How can a small protein grip a surface where greasy leucines and tryptophans lie among serines, exposed backbone and acidic side chains? Covering the nonpolar parts releases water, but any polar group buried along the way needs a new partner. That is the problem posed by our target, the SUKH-3 immunity protein of a toxin-antitoxin system from Actinomycetes.

The target sequence is MMPEIAFSALHPEVVSALRAAGWAPGRKVATAAWVEPLVCEGHVVSPLAEAVLASLGGLVIQPVAGGEPRFSNGEPFSVDPLAAGAGQRELGREVETVLGGSYFPIAEWLSYSSVFLEAGGRMVACGLGWIWELGGTFEEGLELAVRAHRPLVCLHADPGLDPWP

We start from an 87-residue minibinder: MSFEFSPLEGLPGAEFVEVRFGDVEVRVDREELLEKVAEADDNRKKAVYLIARLIFAKYKEAGGEVDLDIISEVYKAADEFLRSVRR

Here is the predicted structure of the unmutated complex.
């Protein structure tokens, strides 16, 4: 049984951003063209990652304008697992070594930061030597990327870096 | 915010790359950047990451303040450098 993403429970602004990006209830797209090459290089896909890609794959989700964000970010959340993960198995292994669990690349955020989704739903962004938590569930992480409504949390900093923020 | 590449004054063959992030000017050894391109072994995203990490280290050495906008700008500067050598 494939996990279900609770799109109807998302903040109305997130739902609006999804619809503006081309999402509609019931959206399903083929995932094999993304998943097969990534699995071939050693990434381990989860049922949740498959569900996210089947619903949102290929979408470029814009952050909301205005409000009182806790951090500034004008960069979209781009659900492009090849852009996030092709050639990046070492980065994925680093995430798995540091945090434990199994992670699959699903998106880019902050231009080139790779977003990895843990099999149990934790979502992180990395690339410059930090690992940032976007959320403990996919839905929480997507809301943060769209709304910037809570502070970004640093889970890890490479040797020589101070944790930031 | 946008970044600017500037020619290096008085240095033949552009030995350094200068990138400005707002009021912070970053100077990076061009040979070090080219070593990152070679290390990436034709993997474009790996090249962007390696270059960005180097530029970012220099940004911090120059006293730059970190925020999420600068993270995006550093990545874009890395991508611009990579495009300049792979044309």
């Amino acid at each position: 049984m494939m996990p279900e993403i609770a799109f109807s429970a998302l903040h109305p602004e997130v739902v609006s951003a999804l619809r503006a990006a081309g999402w509609a209830p019931g959206r399903k797209v083929a995932t094999a063209a993304w998943v097969e090459p990534l699995v071939c290089e050693g990434h381990v896909v989860s049922p949740l990652a498959e569900a996210v890609l089947a619903s949102l794959g290929g979408l470029v989700i814009q952050p909301v304008a205005g409000g009182e964000p806790r951090f500034s970010n004008g960069e979209p959340f781009s659900v492009d697992p090849l852009a996030a993960g092709a050639g990046q198995r070492e980065l994925g292994r680093e995430v798995e070594t540091v945090l434990g669990g199994s992670y699959f690349p699903i998106a880019e955020w902050l231009s080139y930061s790779s977003v990895f989704l843990e099999a149990g739903g934790r979502m992180v962004a990395c690339g410059l030597g930090w690992i940032w938590e976007l959320g403990g569930t996919f839905e929480e992480g997507l809301e943060l990327a769209v709304r910037a409504h809570r502070p970004l949390v640093c889970l890890h900093a490479d040797p020589g870096l101070d944790p930031w923020p | 915010m946008s970044f600017e590449f500037s020619p290096l004054e008085g240095l033949p063959g552009a030995e350094f790359v200068e990138v400005r992030f707002g009021d912070v000017e970053v100077r990076v050894d061009r040979e070090e950047l080219l070593e990152k391109v070679a290390e990436a072994d034709d993997n474009r995203k790996k090249a962007v990451y390696l270059i960005a990490r180097l530029i970012f280290a220099k940004y911090k050495e120059a006293g730059g303040e970190v925020d999420l906008d600068i993270i995006s700008e550093v990545y874009k500067a890395a991508d611009e450098f990579l495009r300049s050598v792979r044309r």

All the structures and binding outcomes here are computed estimates, and none has been measured. The binder meets the target mainly through its second and third helices. We compare each mutant with the template, meaning the best design so far.

What happens if we change tyrosine 75 to leucine, in the binder's third helix? The modelled interface deteriorates. The tyrosine lies against the target's Ser111, Tyr112, Ser113 and Leu128 and hydrogen-bonds to Ser113. Leucine still reaches Tyr112 and Leu128 but leaves both serines, which suggests that this partly polar pocket needs more than a nonpolar filler.

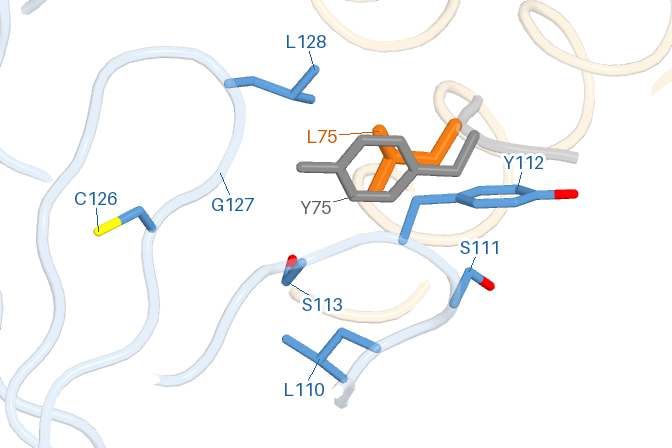
Tyrosine 75 to leucine near the target's Tyr112, Ser113 and Leu128, with the old side chain gray, the new one orange and target residues blue. These views use one predicted model apiece and draw its polar contacts as dashes; the text goes by what most predictions agree on, which may be fewer bonds.

What about lysine 45 to asparagine and tyrosine 49 to isoleucine in the second helix, with lysine 76 to glycine in the third? Predicted affinity decreases sharply. Asn45 keeps a hydrogen bond to the backbone of the target's Ala83 but gives up the salt bridge to Glu108. Ile49 only grazes the surface the tyrosine covered, and Gly76 cannot pair with the target's Glu75. New hydrogen bonds elsewhere apparently fail to compensate, and we cannot single out one culprit.

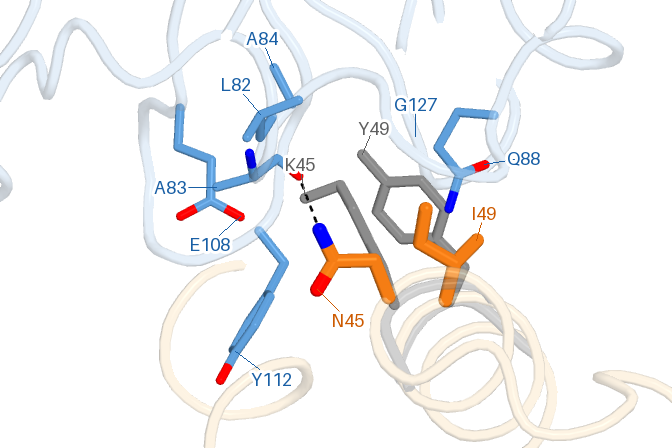
Lysine 45 to asparagine and tyrosine 49 to isoleucine, with the target's Ala83, Gln88, Glu108 and Tyr112.

How does isoleucine 71 to arginine fare in the third helix? It is computed to be strongly unfavorable. The isoleucine rests on the target's Leu128 and Trp132. Arginine keeps those contacts, reaches Trp164 and hydrogen-bonds to Ser113, but it brings a charge into nonpolar surroundings with no salt bridge. Stripping water from that charge probably costs more than the hydrogen bond repays.

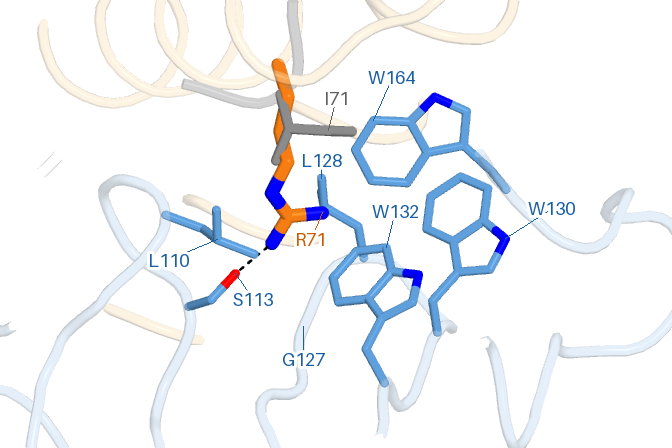
Isoleucine 71 to arginine among the target's Ser113, Leu128, Trp132 and Trp164.

Suppose we change lysine 45 to serine, tyrosine 49 to threonine and phenylalanine 56 to tyrosine, all along the second helix? The modelled interaction gets much weaker, and the binder can no longer be placed reliably, so there are no new contacts to read. Serine and threonine are plausibly too short to span the gaps to the target's Glu108 and Ser114, though the three changes cannot be separated here.

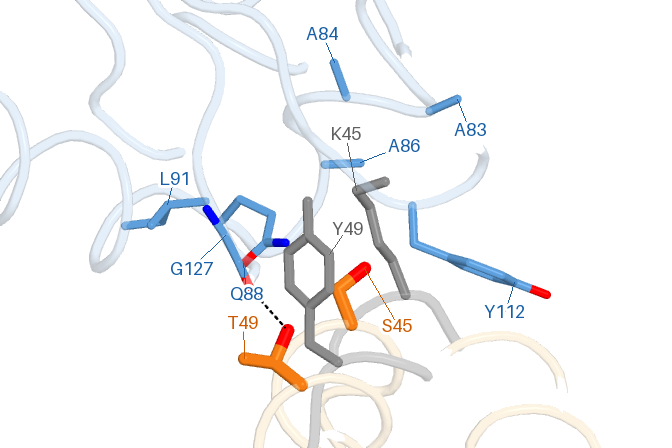
Lysine 45 to serine and tyrosine 49 to threonine, with the target's Ala83, Gln88, Leu91 and Tyr112.

Does aspartate 69 to tyrosine, in the third helix, make a difference? Predicted affinity stays about the same. The aspartate hydrogen-bonds to the target's Ser72, whereas the tyrosine merely brushes it. That bond seems to be worth little, perhaps because water can serve the serine equally well.

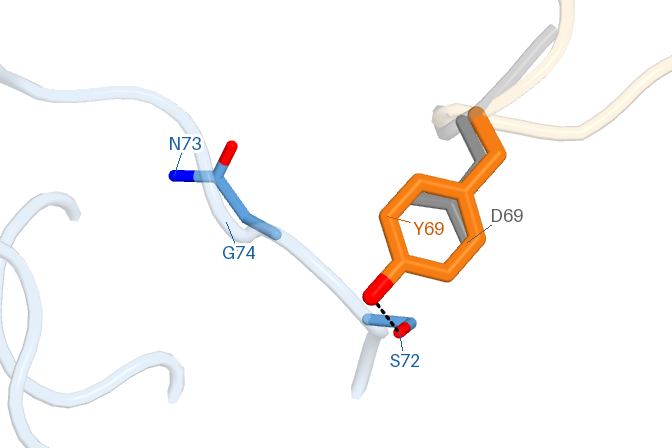
Aspartate 69 to tyrosine beside the target's Ser72, Asn73 and Gly74.

And the binder's own serine 72 to alanine, a turn further along? The modelled interface improves. Both residues sit against the target's Glu75, while elsewhere the binder's Asn43 gains a hydrogen bond to Gln88 and its Val66 loses one to Trp164. These contacts offer no clear explanation, although alanine favors helices and has no hydroxyl to dehydrate. This mutant becomes the template.

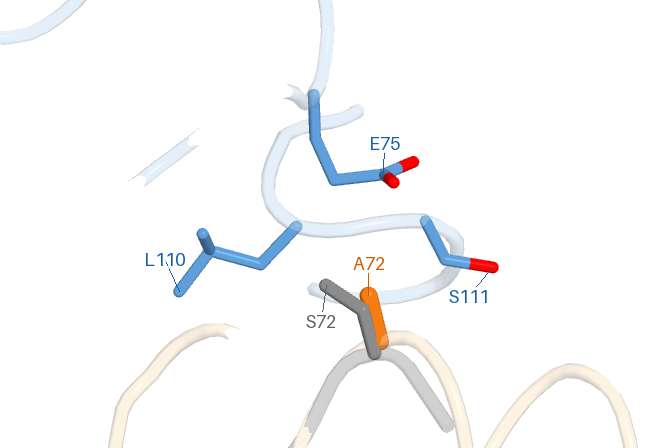
Serine 72 to alanine near the target's Glu75, Leu110 and Ser111.

What should we expect from tyrosine 49 to phenylalanine, in the second helix? Predicted affinity increases. Removing the hydroxyl ends the hydrogen bonds to the target's Ser114 and Tyr112 backbone, yet the ring stays against Leu91, Tyr112 and Gly127. The binder's Lys76 also loses its salt bridge. We can infer that the ring does the useful work, and that the hydroxyl may not repay the cost of its burial. Phe49 joins Ala72 in the template.

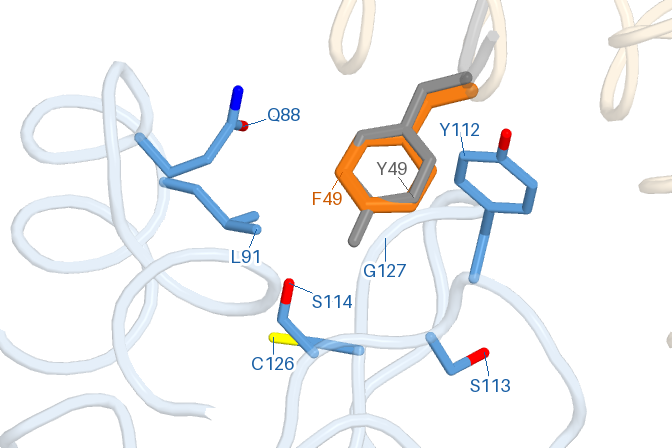
Tyrosine 49 to phenylalanine, with the target's Leu91, Tyr112, Ser114 and Gly127.

Where does arginine 53 to alanine, in the same helix, take us? The modelled interaction is essentially unchanged. In this template the arginine lies along the target's Leu128 and forms a salt bridge with Asp158, while alanine keeps only a faint touch on Leu128. An ion pair within reach of water can contribute little, which may be the case here. Arg53 stays.

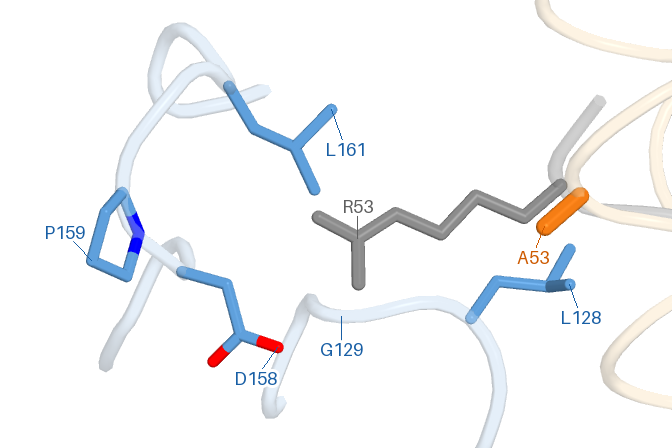
Arginine 53 to alanine near the target's Leu128, Asp158 and Leu161.

How about tyrosine 75 to isoleucine, in the third helix? This is expected to hurt badly. Isoleucine holds on to the target's Tyr112 and Leu128 but loses Leu110, Ser111 and the hydrogen bond to Ser113. As with leucine, a short aliphatic side chain appears unable to replace a long, flat ring with a polar tip.

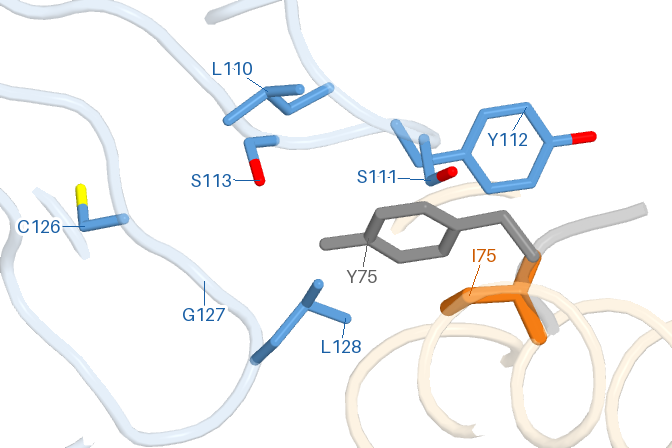
Tyrosine 75 to isoleucine, with the target's Leu110, Ser111, Tyr112, Ser113 and Leu128.

What comes of alanine 57 to leucine in the second helix, valine 66 to leucine in the following loop, and isoleucine 71 to valine in the third helix? The combination is computed to be favorable. Leu57 reaches the target's Leu161, where alanine had no lasting contact, and Leu66 meets Trp164 as valine did. Val71, though smaller, adds Leu110 to its contacts with Leu128, Trp132 and Trp164. A closer nonpolar fit is a reasonable explanation, but the credit belongs to the group, and all three enter the template.

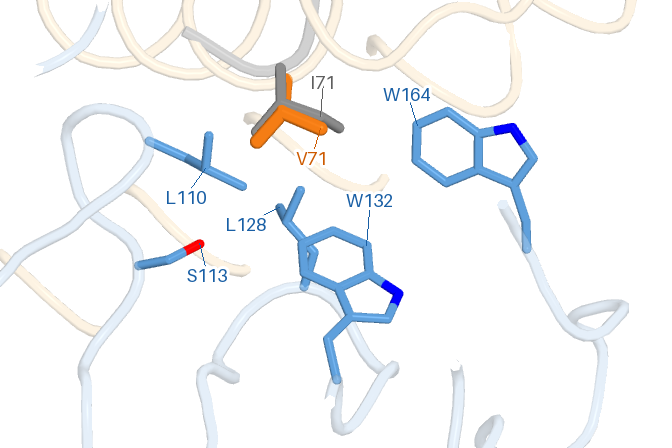
Isoleucine 71 to valine among the target's Leu110, Leu128, Trp132 and Trp164.

Now take serine 2 to glycine near the binder's N-terminus, aspartate 29 to proline in its third strand, and phenylalanine 56 to tyrosine in its second helix: what follows? Predicted affinity holds roughly level. Positions 2 and 29 do not engage the target before or after, and Tyr56 lies against Trp130 and Trp164 just as phenylalanine does. Either ring seems acceptable there, and the template stays as it is.

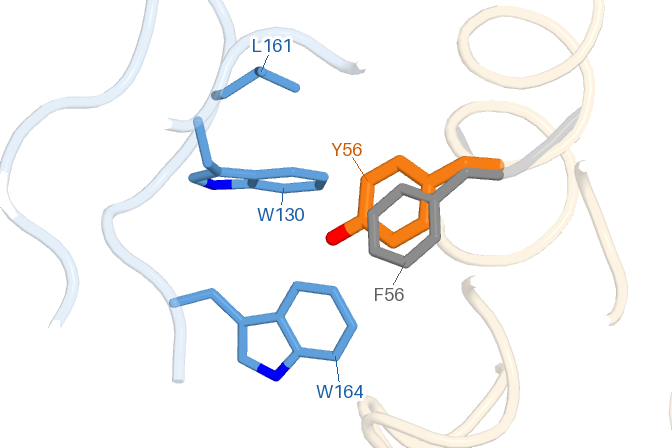
Phenylalanine 56 to tyrosine beside the target's Trp130, Leu161 and Trp164.

How does the second helix take lysine 45 to arginine and phenylalanine 56 to methionine, when the third also carries tyrosine 75 to phenylalanine? The modelled interface deteriorates greatly. Arg45 preserves the lysine's backbone hydrogen bonds and its salt bridge to the target's Glu108. Met56, however, loses Trp164, and Phe75 loses Leu110, Ser111 and the hydrogen bond to Ser113. The binder's Asn43 and Arg44 shed hydrogen bonds too. The hydroxyl of Tyr75 may matter, but this mutant does not isolate it.

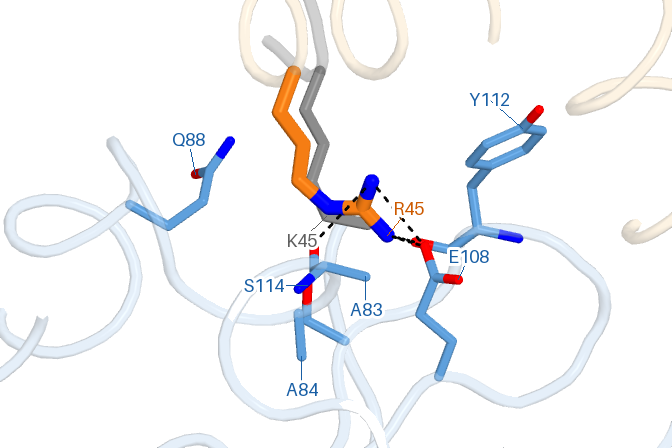
Lysine 45 to arginine, with the target's Ala83, Gln88, Glu108 and Tyr112.

What if phenylalanine 49 to methionine accompanies two reversions, leucine 57 to alanine and valine 71 to isoleucine? Together they are expected to hurt considerably. Met49 touches the target's Leu91 and Gly127 but not Tyr112, Ala57 falls short of Leu161, and Ile71 no longer meets Leu110. Nonpolar contact thins on both helices, so methionine cannot take the blame alone.

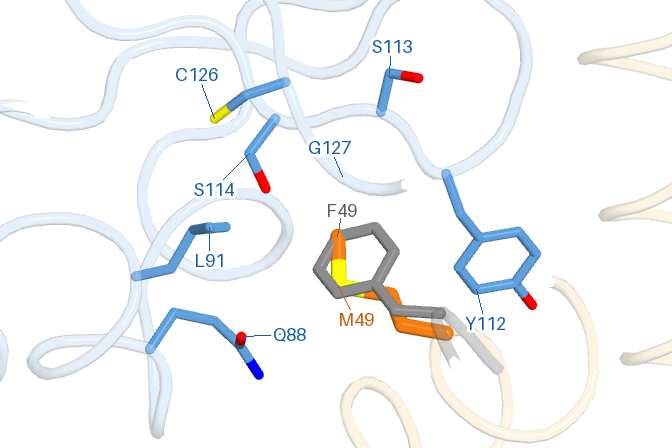
Phenylalanine 49 to methionine near the target's Leu91, Tyr112 and Gly127.

And phenylalanine 49 to glutamine on its own? The modelled interaction gets weaker. Where the ring sits firmly on the target's Leu91, Tyr112 and Gly127, glutamine only skims the surroundings, and a few gains by other binder residues do not make up for it. A flexible amide seems a poor substitute for a flat nonpolar face.

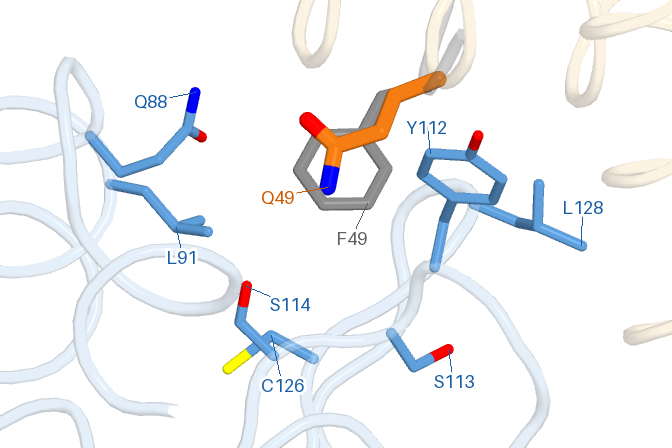
Phenylalanine 49 to glutamine, with the target's Gln88, Leu91, Tyr112 and Leu128.

What does aspartate 67 to asparagine do, in the loop before the third helix? It is computed to be about neutral. Both side chains have only a glancing contact with the target's Trp164, so the charge probably has little to act on. We keep the aspartate.

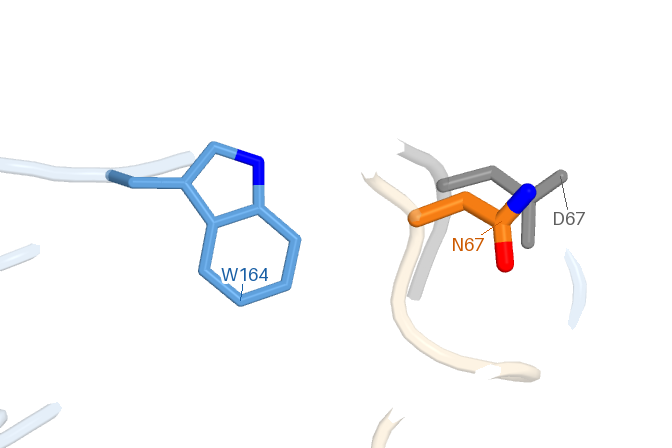
Aspartate 67 to asparagine beside the target's Trp164.

What is the result of combining lysine 45 to arginine, arginine 53 to glutamine and tyrosine 75 to leucine? Predicted affinity decreases steeply. Arg45 still pairs with the target's Glu108 and adds a hydrogen bond to Ser114, but no longer nestles against Ala83 and Ala84. Gln53 trades Asp158 and Leu161 for a hydrogen bond to the Leu128 backbone, and Leu75 again leaves Ser113 without its partner. Since Leu75 is unfavorable alone in the starting design, it probably accounts for part of the decline.

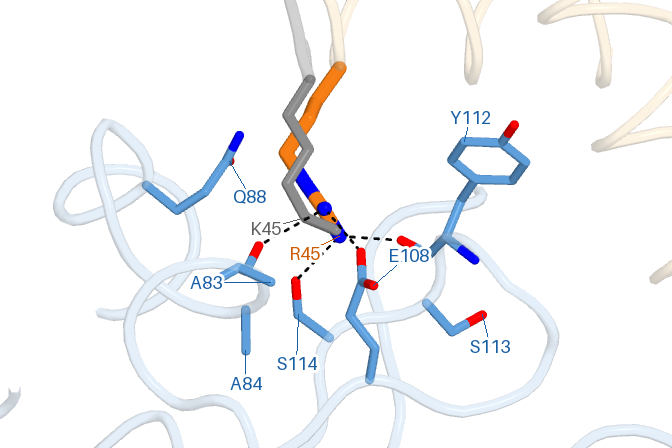
Lysine 45 to arginine near the target's Ala83, Ala84, Glu108 and Ser114.

Does lysine 60 to arginine, in the second helix, shift anything? The modelled interaction is about as strong as before. Lysine forms a salt bridge with the target's Asp162, whereas arginine settles on no target residue. This ion pair, too, appears dispensable, and the template keeps its lysine.

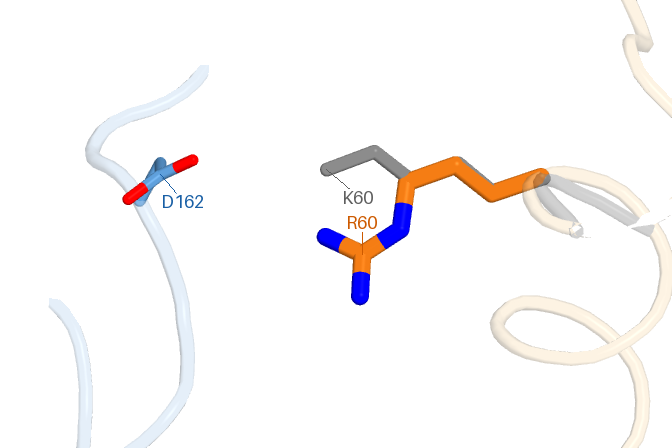
Lysine 60 to arginine beside the target's Asp162.

How do phenylalanine 49 to tryptophan and phenylalanine 56 to valine in the second helix work with alanine 72 to glutamine in the third? They are computed to be highly unfavorable. Trp49 reaches the target's Gln88 and Ser114 and hydrogen-bonds to the Tyr112 backbone, but no longer rests against that residue. Val56 loses Trp164, and Gln72 meets Glu75 as alanine does. The binder's Val71 and Tyr75 also lose packing, so the new sizes may disturb the seating of the helices, with each change's share unknown.

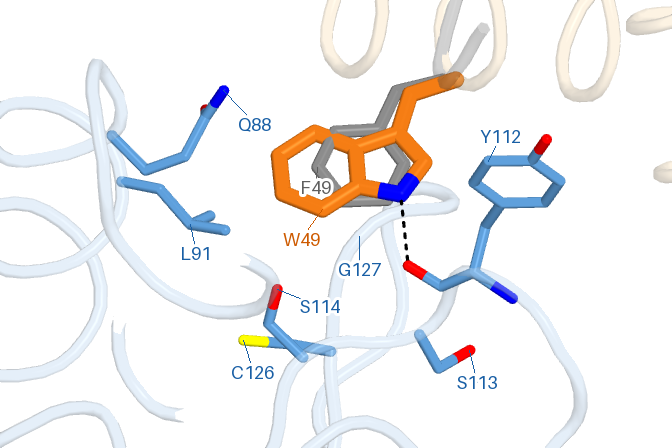
Phenylalanine 49 to tryptophan, with the target's Gln88, Leu91, Tyr112 and Ser114.

The best design overall is therefore the template carrying Phe49, Leu57, Leu66, Val71 and Ala72. Its modelled interface is confidently placed and greatly improved over the start.

Its sequence is MSFEFSPLEGLPGAEFVEVRFGDVEVRVDREELLEKVAEADDNRKKAVFLIARLIFLKYKEAGGELDLDIVAEVYKAADEFLRSVRR

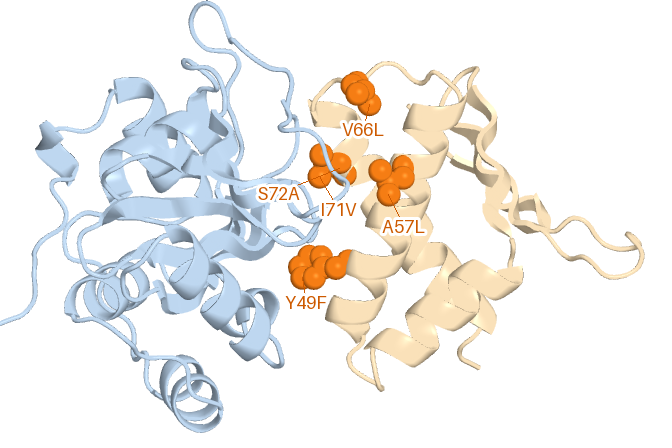
The whole final complex, with the target pale blue, the binder pale orange and the side chains that differ from the start as orange spheres.

So what does this target want? The predictions favor an interface carried by binder positions 49, 71 and 75. Position 49 does best with phenylalanine against the target's Leu91, Tyr112 and Gly127. Position 71 suits a compact nonpolar side chain among Leu128, Trp132 and Trp164, and position 75 suits tyrosine, which both fills its pocket and hydrogen-bonds to Ser113.

Around these, the predictions favor alanine at binder position 72, phenylalanine or tyrosine at 56, and leucines at 57 and 66, the leucines supported only jointly with Val71. Lys45, which links the target's backbone and Glu108, is worth keeping, although it is never changed alone. The polar residues at 53, 60, 67 and 69 tolerate the replacements tried. The models argue against a charge buried at 71, an aliphatic side chain at 75 and a flexible polar one at 49, and they caution against valuing a hydrogen bond or salt bridge without asking what it costs to form.